Q: The target is a putative bacterial pterin-4-alpha-carbinolamine dehydratase: MEPSGRAHIQPGRDTMTHPEPLAERHCSPCHGETPLATDSERQQWLAELQDWSIGGDHHLVRKFGFPDFLLALAHVQQIGELAEQLGHHPDLSLGWGRVEVKIFTHAVDGLTELDFILAARIDQLSGSK

The starting design is a 68-residue minibinder: SSEARFLRELRRYLKLGYIAAIDKDGTIHDKPSDDLSKYIPVYIEYGDEKYKAYLLTKKEFIEKLKNQ

Backbone model:
């Protein structure tokens, strides 16, 4: 019987008990022994993302719309620079006023934490709003 | 047509020296002879047309404009 109605809140509770947001995380480039994201991890991490979905239990995908080709191209350029900085590269498709981004980890042929980290960082780009 | 407009914009970037295009049916045109690691690979699609291209980053594009 645990009747306590209130959580015991310590004033000195460190912020390190809270996981950092995906966009702030760092991860080494993946290799063949990198673990696949579990179903629970995928659901939790997907909830941090904007307008991404999981296709075929295999990749993240998001589509972006723009008024013209130049704005769509600029968004691809921003994503490419970010991917290079992270060492993790998506599959990019560019159409008239459209960008489609697919992210998965080729080394394990599936989804890893780094895929979700890249997606979260893409969400922060100015072209993602 | 919207495709003609799309290709005109793509061709403009090609004239600036930032892009190479690859034909849709798996015919591969030569990529720029330089180090491709500084380019962003992208599939450019319109209707049934598909082109492989390599783009400069936005940062490098701005740097190139400053030096012209």
């Amino acid at each position: 019987m645990e009747p306590s109605g209130r959580a015991h809140i310590q004033p000195g509770r460190d912020t390190m008990t809270h996981p950092e947001p995906l966009a702030e995380r760092h991860c080494s480039p993946c290799h063949g022994e990198t673990p696949l994201a579990t179903d629970s991890e995928r659901q939790q991490w997907l909830a941090e993302l904007q307008d991404w979905s999981i296709g075929g239990d295999h990749h993240l995908v998001r589509k972006f719309g723009f008024p013209d080709f130049l704005l769509a191209l600029a968004h691809v350029q921003q994503i490419g620079e970010l991917a290079e900085q992270l060492g993790h590269h998506p599959d990019l498709s560019l159409g008239w006023g459209r960008v489609e981004v697919k992210i998965f980890t080729h080394a394990v042929d599936g989804l890893t934490e780094l895929d979700f980290i890249l997606a979260a960082r893409i969400d922060q780009l100015s072209g993602s709003k | 047509s919207s495709e003609a407009r799309f290709l005109r914009e793509l061709r403009r970037y090609l004239k600036l020296g930032y892009i190479a295009a690859i034909d849709k049916d798996g015919t591969i045109h030569d990529k720029p002879s330089d180090d491709l690691s500084k380019y962003i690979p992208v599939y450019i699609e319109y209707g049934d047309e598909k082109y492989k291209a390599y783009l400069l980053t936005k940062k490098e594009f701005i740097e190139k404009l400053k030096n012209q």

How does it sit?

A: Its third strand runs alongside a target strand, with binder Tyr43 and Glu45 making backbone hydrogen bonds to target Leu92 and Leu94. Its first helix covers target Phe69, Leu70, Leu73 and Trp96, while binder Ile40 and Leu55 rest against a target helix. Every residue mentioned from 69 upward is the target's, and lower numbers are the binder's. All structures and changes in binding here are computed, not measured.

Q: What does I44W do in the opening round?

A: It makes a far poorer predicted binder. Binder Ile44, on the pairing strand, only grazes target Leu94, and with tryptophan no reliable pose emerges. The large ring may crowd the strands apart.

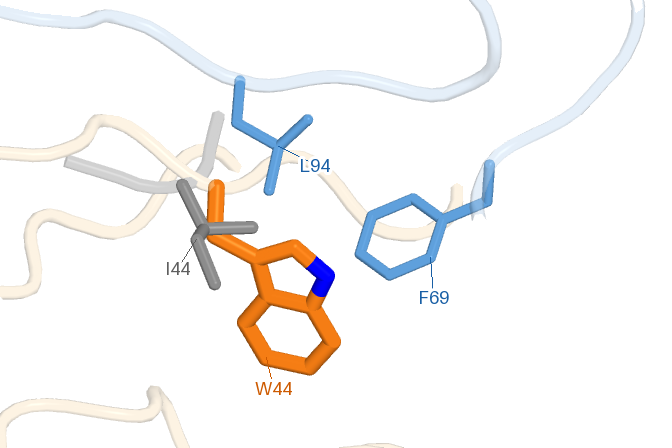
I44W, with the old side chain gray, the new one orange, and target Phe69 and Leu94 blue. These views use one predicted model apiece and draw its polar contacts as dashes; a bond that most other predictions lack is treated as absent in the text.

Q: And E9V+Y18I+T57P?

A: This is far superior by the score and becomes the working design. In the first helix, Val9 keeps Glu9's contact with target Phe69, plausibly suiting that ring better than a charge does. In the loops, position 18 has no steady contact either way, and Pro57 trades threonine's contact with target Glu81 for a brush with Gln77. Binder Phe61 also gains target Leu73. No single replacement can take the credit.

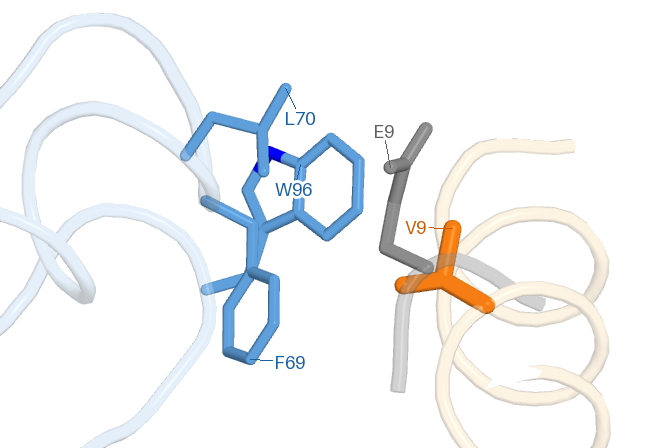
E9V beside target Phe69, Leu70 and Trp96.

Q: How does F6L+L10Q+E45Q fare?

A: It is far inferior by the score, with no dependable placement. Binder Phe6 normally lies against target Phe69, Gly95 and Trp96, Leu10 skims Phe69, and Glu45 forms a salt bridge with target Arg98. A smaller, more polar helix face may cover those aromatics badly.

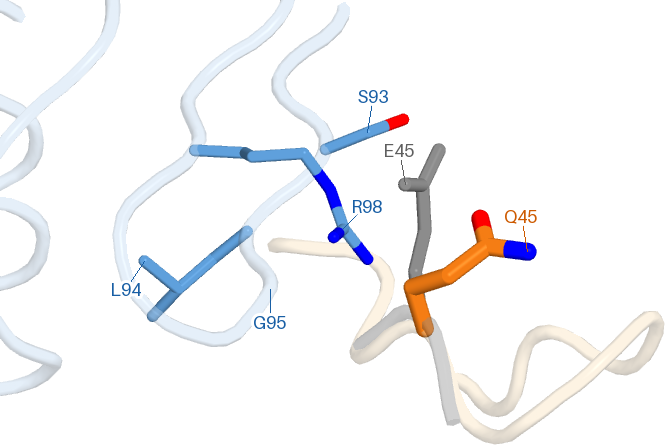
E45Q with target Ser93, Leu94 and Arg98.

Q: What about E45K+L56K+P57A?

A: Predicted binding is much poorer, and the pose is uncertain. Lys45 puts a positive charge where glutamate pairs with target Arg98, so repulsion is possible. The other replacements alter a loop whose backbone, at binder Leu56, bonds to target Gln77.

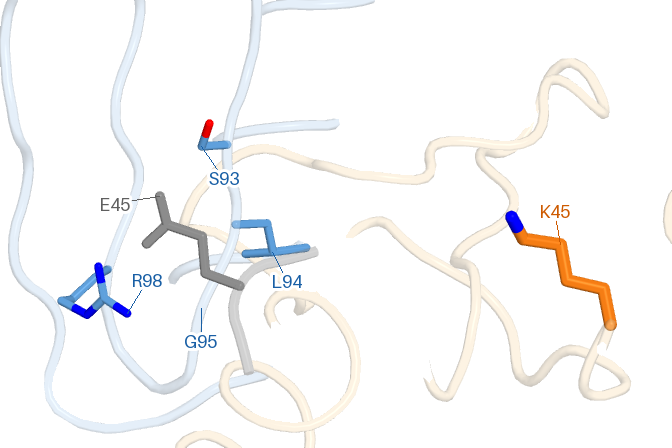
E45K laid onto the earlier pose, near target Ser93, Leu94 and Arg98.

Q: What comes of R5A+R8E+I44V?

A: The score is about level, so the working design stays. In the first helix, Ala5 meets target Trp96 as arginine does, and position 8 has no steady partner. Val44 loosens the contact with target Leu94, which this combination tolerates.

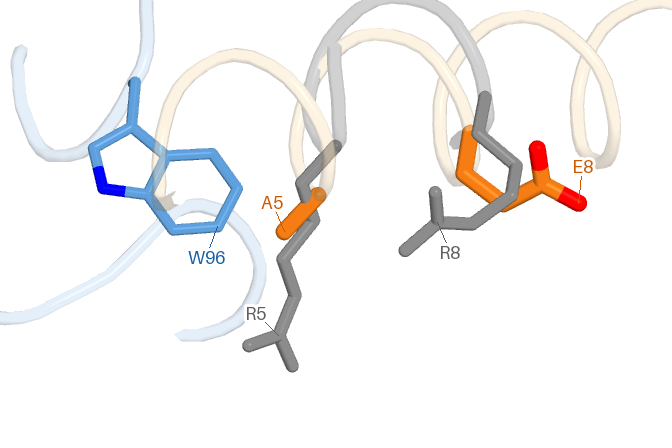
R5A+R8E with target Trp96.

Q: And L14P+A20V+I44V?

A: That is a far poorer predicted binder, lacking a trustworthy pose. Neither binder Leu14 nor Ala20 steadily touches the target, and Val44 is tolerated in the previous round. The fold may be suffering, since proline disrupts helices and Val20 adds bulk to the first strand.

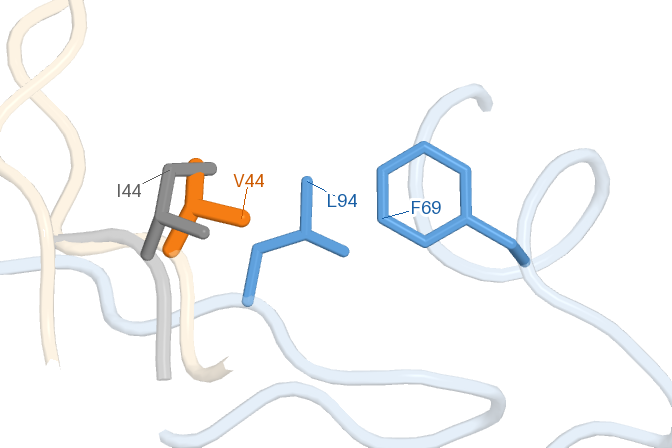
I44V near target Phe69 and Leu94.

Q: What happens with I40P+Y43L+F61H?

A: It is far inferior by the score and cannot be placed reliably. Binder Ile40 otherwise contacts target Gln77 and Gly80, Tyr43 pairs with the target strand, and Phe61 covers Leu73. Proline could distort the strand, and histidine offers a more polar partner for Leu73.

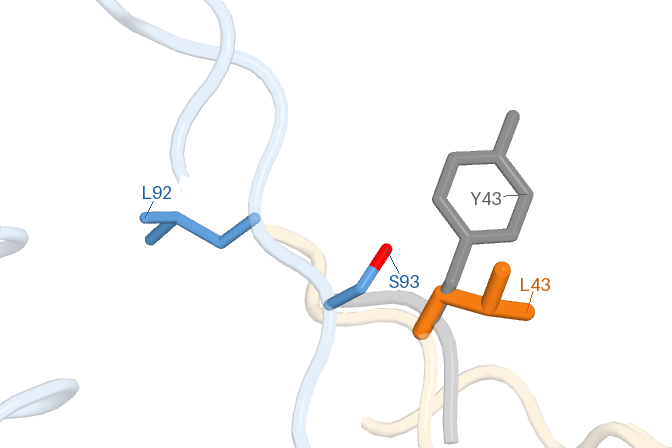
Y43L beside target Leu92 and Ser93.

Q: What does K58S do?

A: The result is a poorer predicted binder. In the second helix, Ser58 keeps lysine's contact with target Gln77 and adds hydrogen bonds to Glu81, including through the backbone. These contacts do not explain the decline.

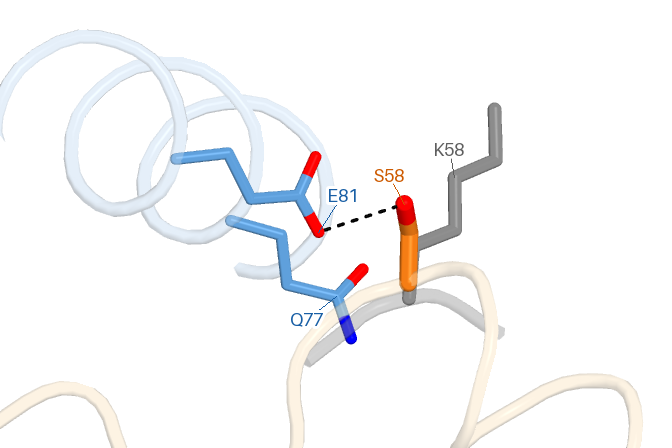
K58S with target Gln77 and Glu81.

Q: How about I40V+E45V+K58N?

A: By the score it is far inferior. Val40 keeps target Gly80 but loses Gln77, which Asn58 still touches. Val45 retains the backbone bond to target Leu94 but loses Ser93 and the Arg98 salt bridge, and binder Lys50 loses its bridge to Glu100. Hydrophobic contacts gained elsewhere apparently do not compensate.

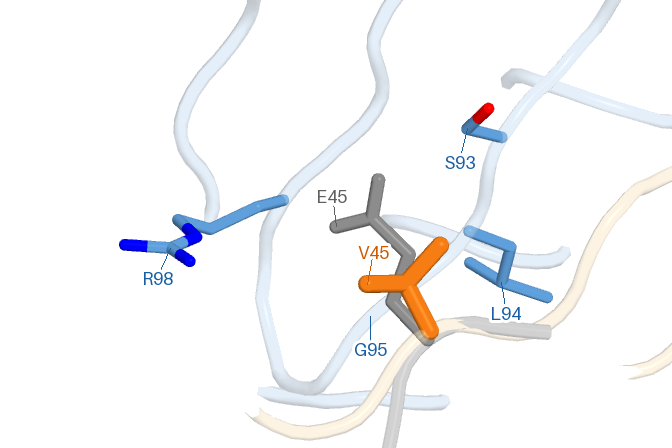
E45V near target Ser93, Leu94 and Arg98.

Q: And F6V?

A: Predicted binding is poorer. Val6 still reaches target Phe69 and Trp96 but not Gly95. Nearby contacts rearrange, with binder Ile44 moving from Leu94 to Phe69 and Tyr13 losing Phe69. The larger phenylalanine probably fills this patch better.

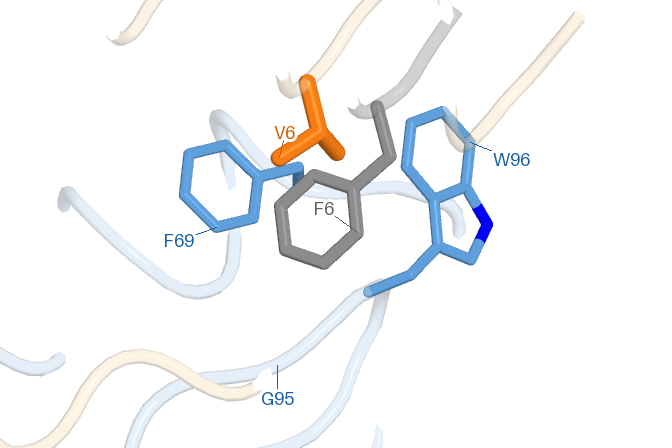
F6V with target Phe69, Gly95 and Trp96.

Q: What comes of E45Q+A53I+K58S?

A: It is a better predicted binder and becomes the working design. The pose shifts, and Gln45 bonds through its backbone to target Leu92 instead of Leu94, giving up both the Arg98 bridge and a like-charge encounter with Glu100. On the fourth strand, Ile53 brushes target Leu73, where alanine has no steady contact. Ser58 hydrogen-bonds to target Gln77 and Glu81. Since K58S alone is inferior, its effect seems to depend on its companions.

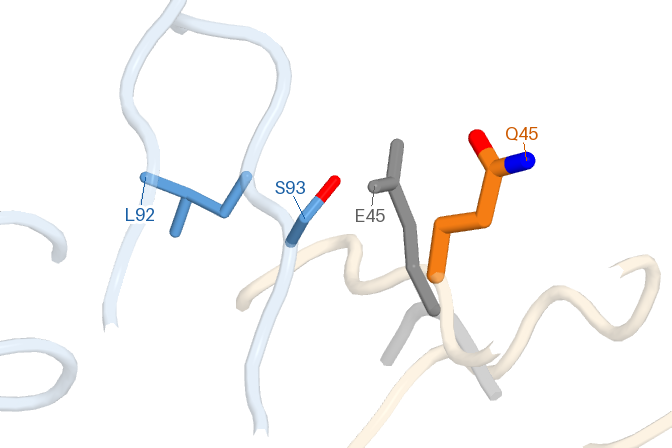
E45Q, with the old binder laid onto the new pose, near target Leu92 and Ser93.

Q: What about I18Y?

A: This is superior by the score and is carried forward. Ile18 only skims target Leu70 and Leu73, whereas the restored loop tyrosine settles against Leu70, perhaps through its longer reach. Binder Val42 gains target Leu92 and Ser58 closes on Glu81, although the first helix loses Trp96. A winning combination can thus include a replacement worth reversing later.

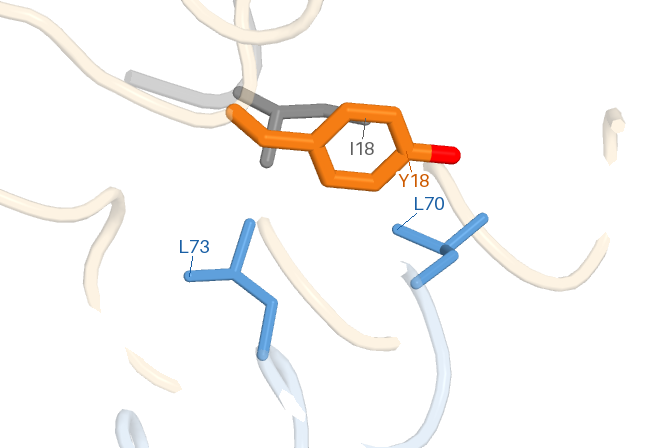
I18Y beside target Leu70 and Leu73.

Q: How does F6K+Y13F+I44N fare?

A: It is a much poorer predicted binder, with no credible pose. Binder Phe6 and Ile44 together cover target Phe69, Leu92 and Leu94, a greasy surface that probably disfavors lysine and asparagine. Binder Tyr13 lies on Phe69, Leu70 and Leu73, and the effect of removing its hydroxyl cannot be separated out.

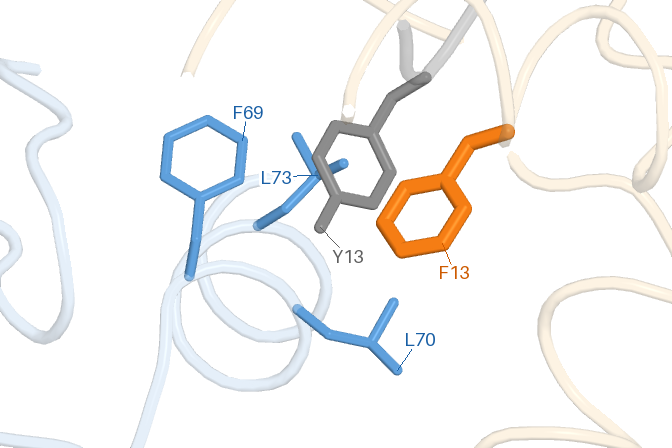
Y13F with target Phe69, Leu70 and Leu73.

Q: And F6L+Q45F+L55M?

A: That is far inferior by the score. Phe45 adds contacts with target Asp91 and Ser93 and a backbone bond to Leu94. However, Leu6 loses target Leu94, Met55 loses Val76, and other packing falls away. The scattered losses seem to outweigh the local gain.

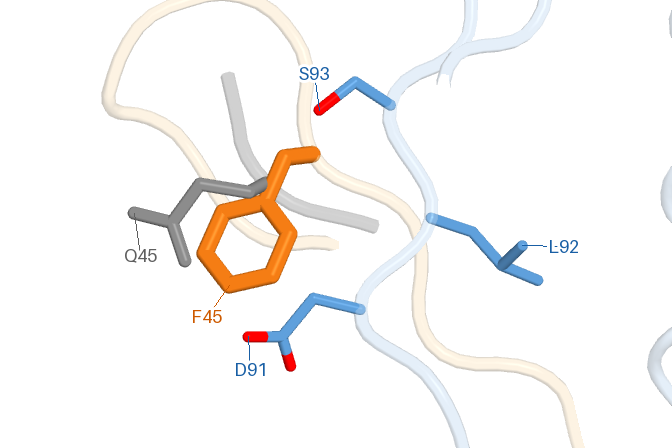
Q45F near target Asp91, Leu92 and Ser93.

Q: What does F6Y+Y18F+L65D do?

A: Predicted binding is far poorer, and the placement is unreliable. Binder Tyr18 and the second helix's Leu65 both rest on target Leu70, where burying aspartate would likely be costly. Tyr6 also adds a hydroxyl to a ring that contacts hydrophobic Phe69 and Leu94.

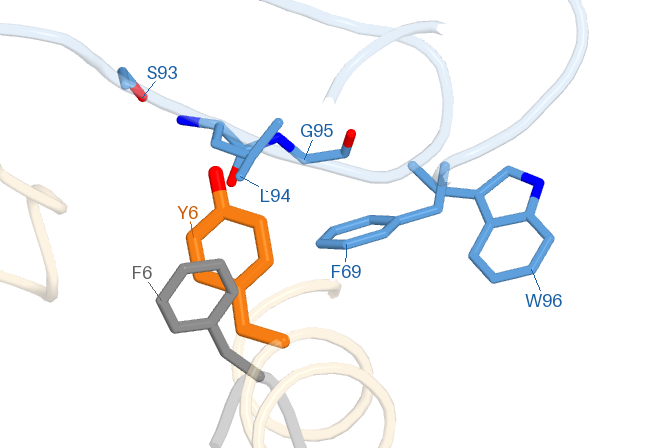
F6Y laid onto the earlier pose, with target Phe69, Leu94 and Trp96.

Q: What about I40R+Q45V+L56N?

A: The variant is far inferior by the score, without a convincing pose. Arginine replaces binder Ile40 against target Gly80 and Glu81, and may fit badly despite the nearby acid. Binder Gln45 and Leu56 bond to Leu92 and Gln77 through the backbone, so their contacts say little about side-chain preferences.

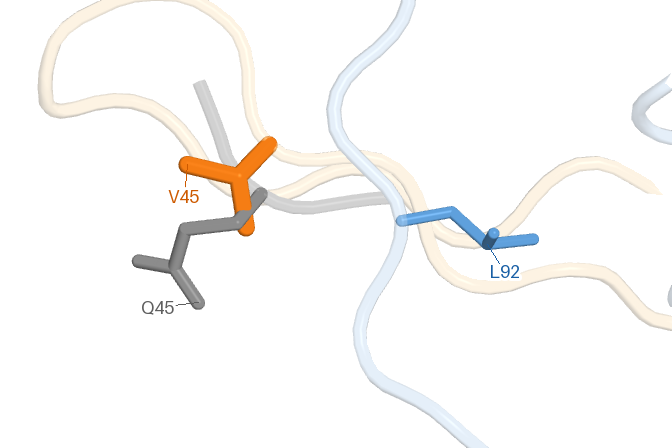
Q45V beside target Leu92.

Q: And Y18R+Y43W+L55I?

A: This gives a far poorer predicted binder whose position is unresolved. It changes binder Tyr18 on target Leu70, Tyr43 on His89, and Leu55 on Leu73, Val76 and Gln77. New charge, bulk or branching could each disturb the fit.

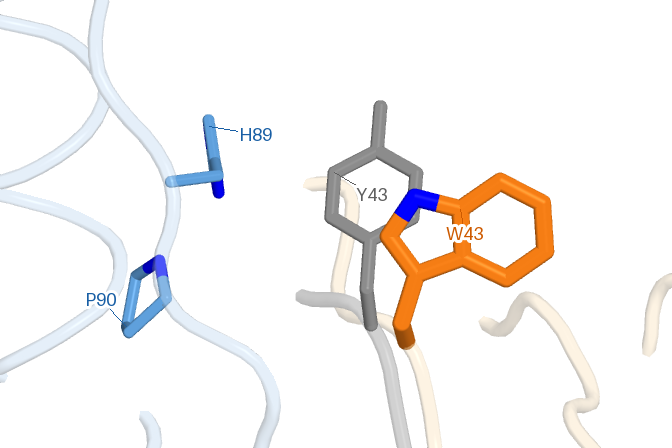
Y43W laid onto the earlier pose, near target His89 and Pro90.

Q: What does Y43L do alone?

A: The score is essentially unchanged, and the replacement is not kept. Leu43 loses target His89 and the backbone bond to Leu92, which it now only grazes. Binder Gln45 gains a backbone bond to Leu94, and Arg5 and Val9 regain Trp96, perhaps compensating.

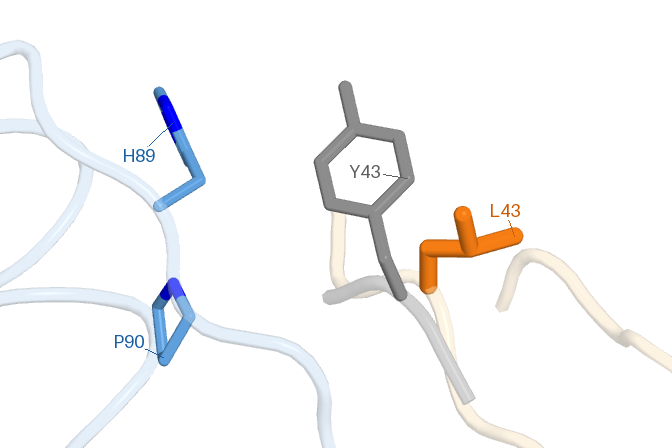
Y43L with target His89 and Pro90.

Q: Which design is best overall?

A: The working design after I18Y, a far better predicted binder than the start, with a confidently modelled interface. It carries E9V+E45Q+A53I+T57P+K58S: SSEARFLRVLRRYLKLGYIAAIDKDGTIHDKPSDDLSKYIPVYIQYGDEKYKIYLLPSKEFIEKLKNQ

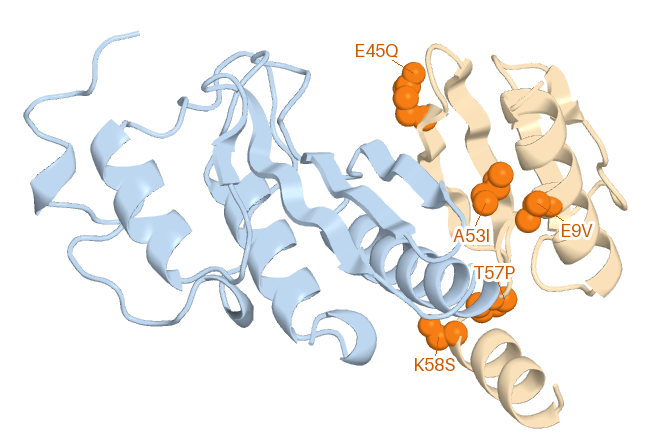
The final complex, with the target pale blue, the binder pale orange, and side chains differing from the start as orange spheres.

Q: What does this target want from a binder?

A: The predictions favor a paired strand flanked by hydrophobic packing. Binder positions 43 and 45 supply backbone bonds to target Leu92, with tyrosine or leucine tolerated at 43, while aliphatic Val42 and Ile44 cover Val76, Leu92 and Leu94. Single replacements favor aromatic Phe6, which meets target Phe69, and Tyr18, on Leu70. Binder Val9, Tyr13, Leu55, Phe61 and Leu65 extend the nonpolar cover along the target helix, though their individual contributions are not isolated. Small, polar Ser58 suits target Gln77 and Glu81, but is favored only alongside Gln45 and Ile53.

The predictions disfavor tryptophan at 44, valine at 6, and combinations that put charge on the hydrophobic face or proline into the first helix or pairing strand. Extra contacts alone do not ensure better predicted binding.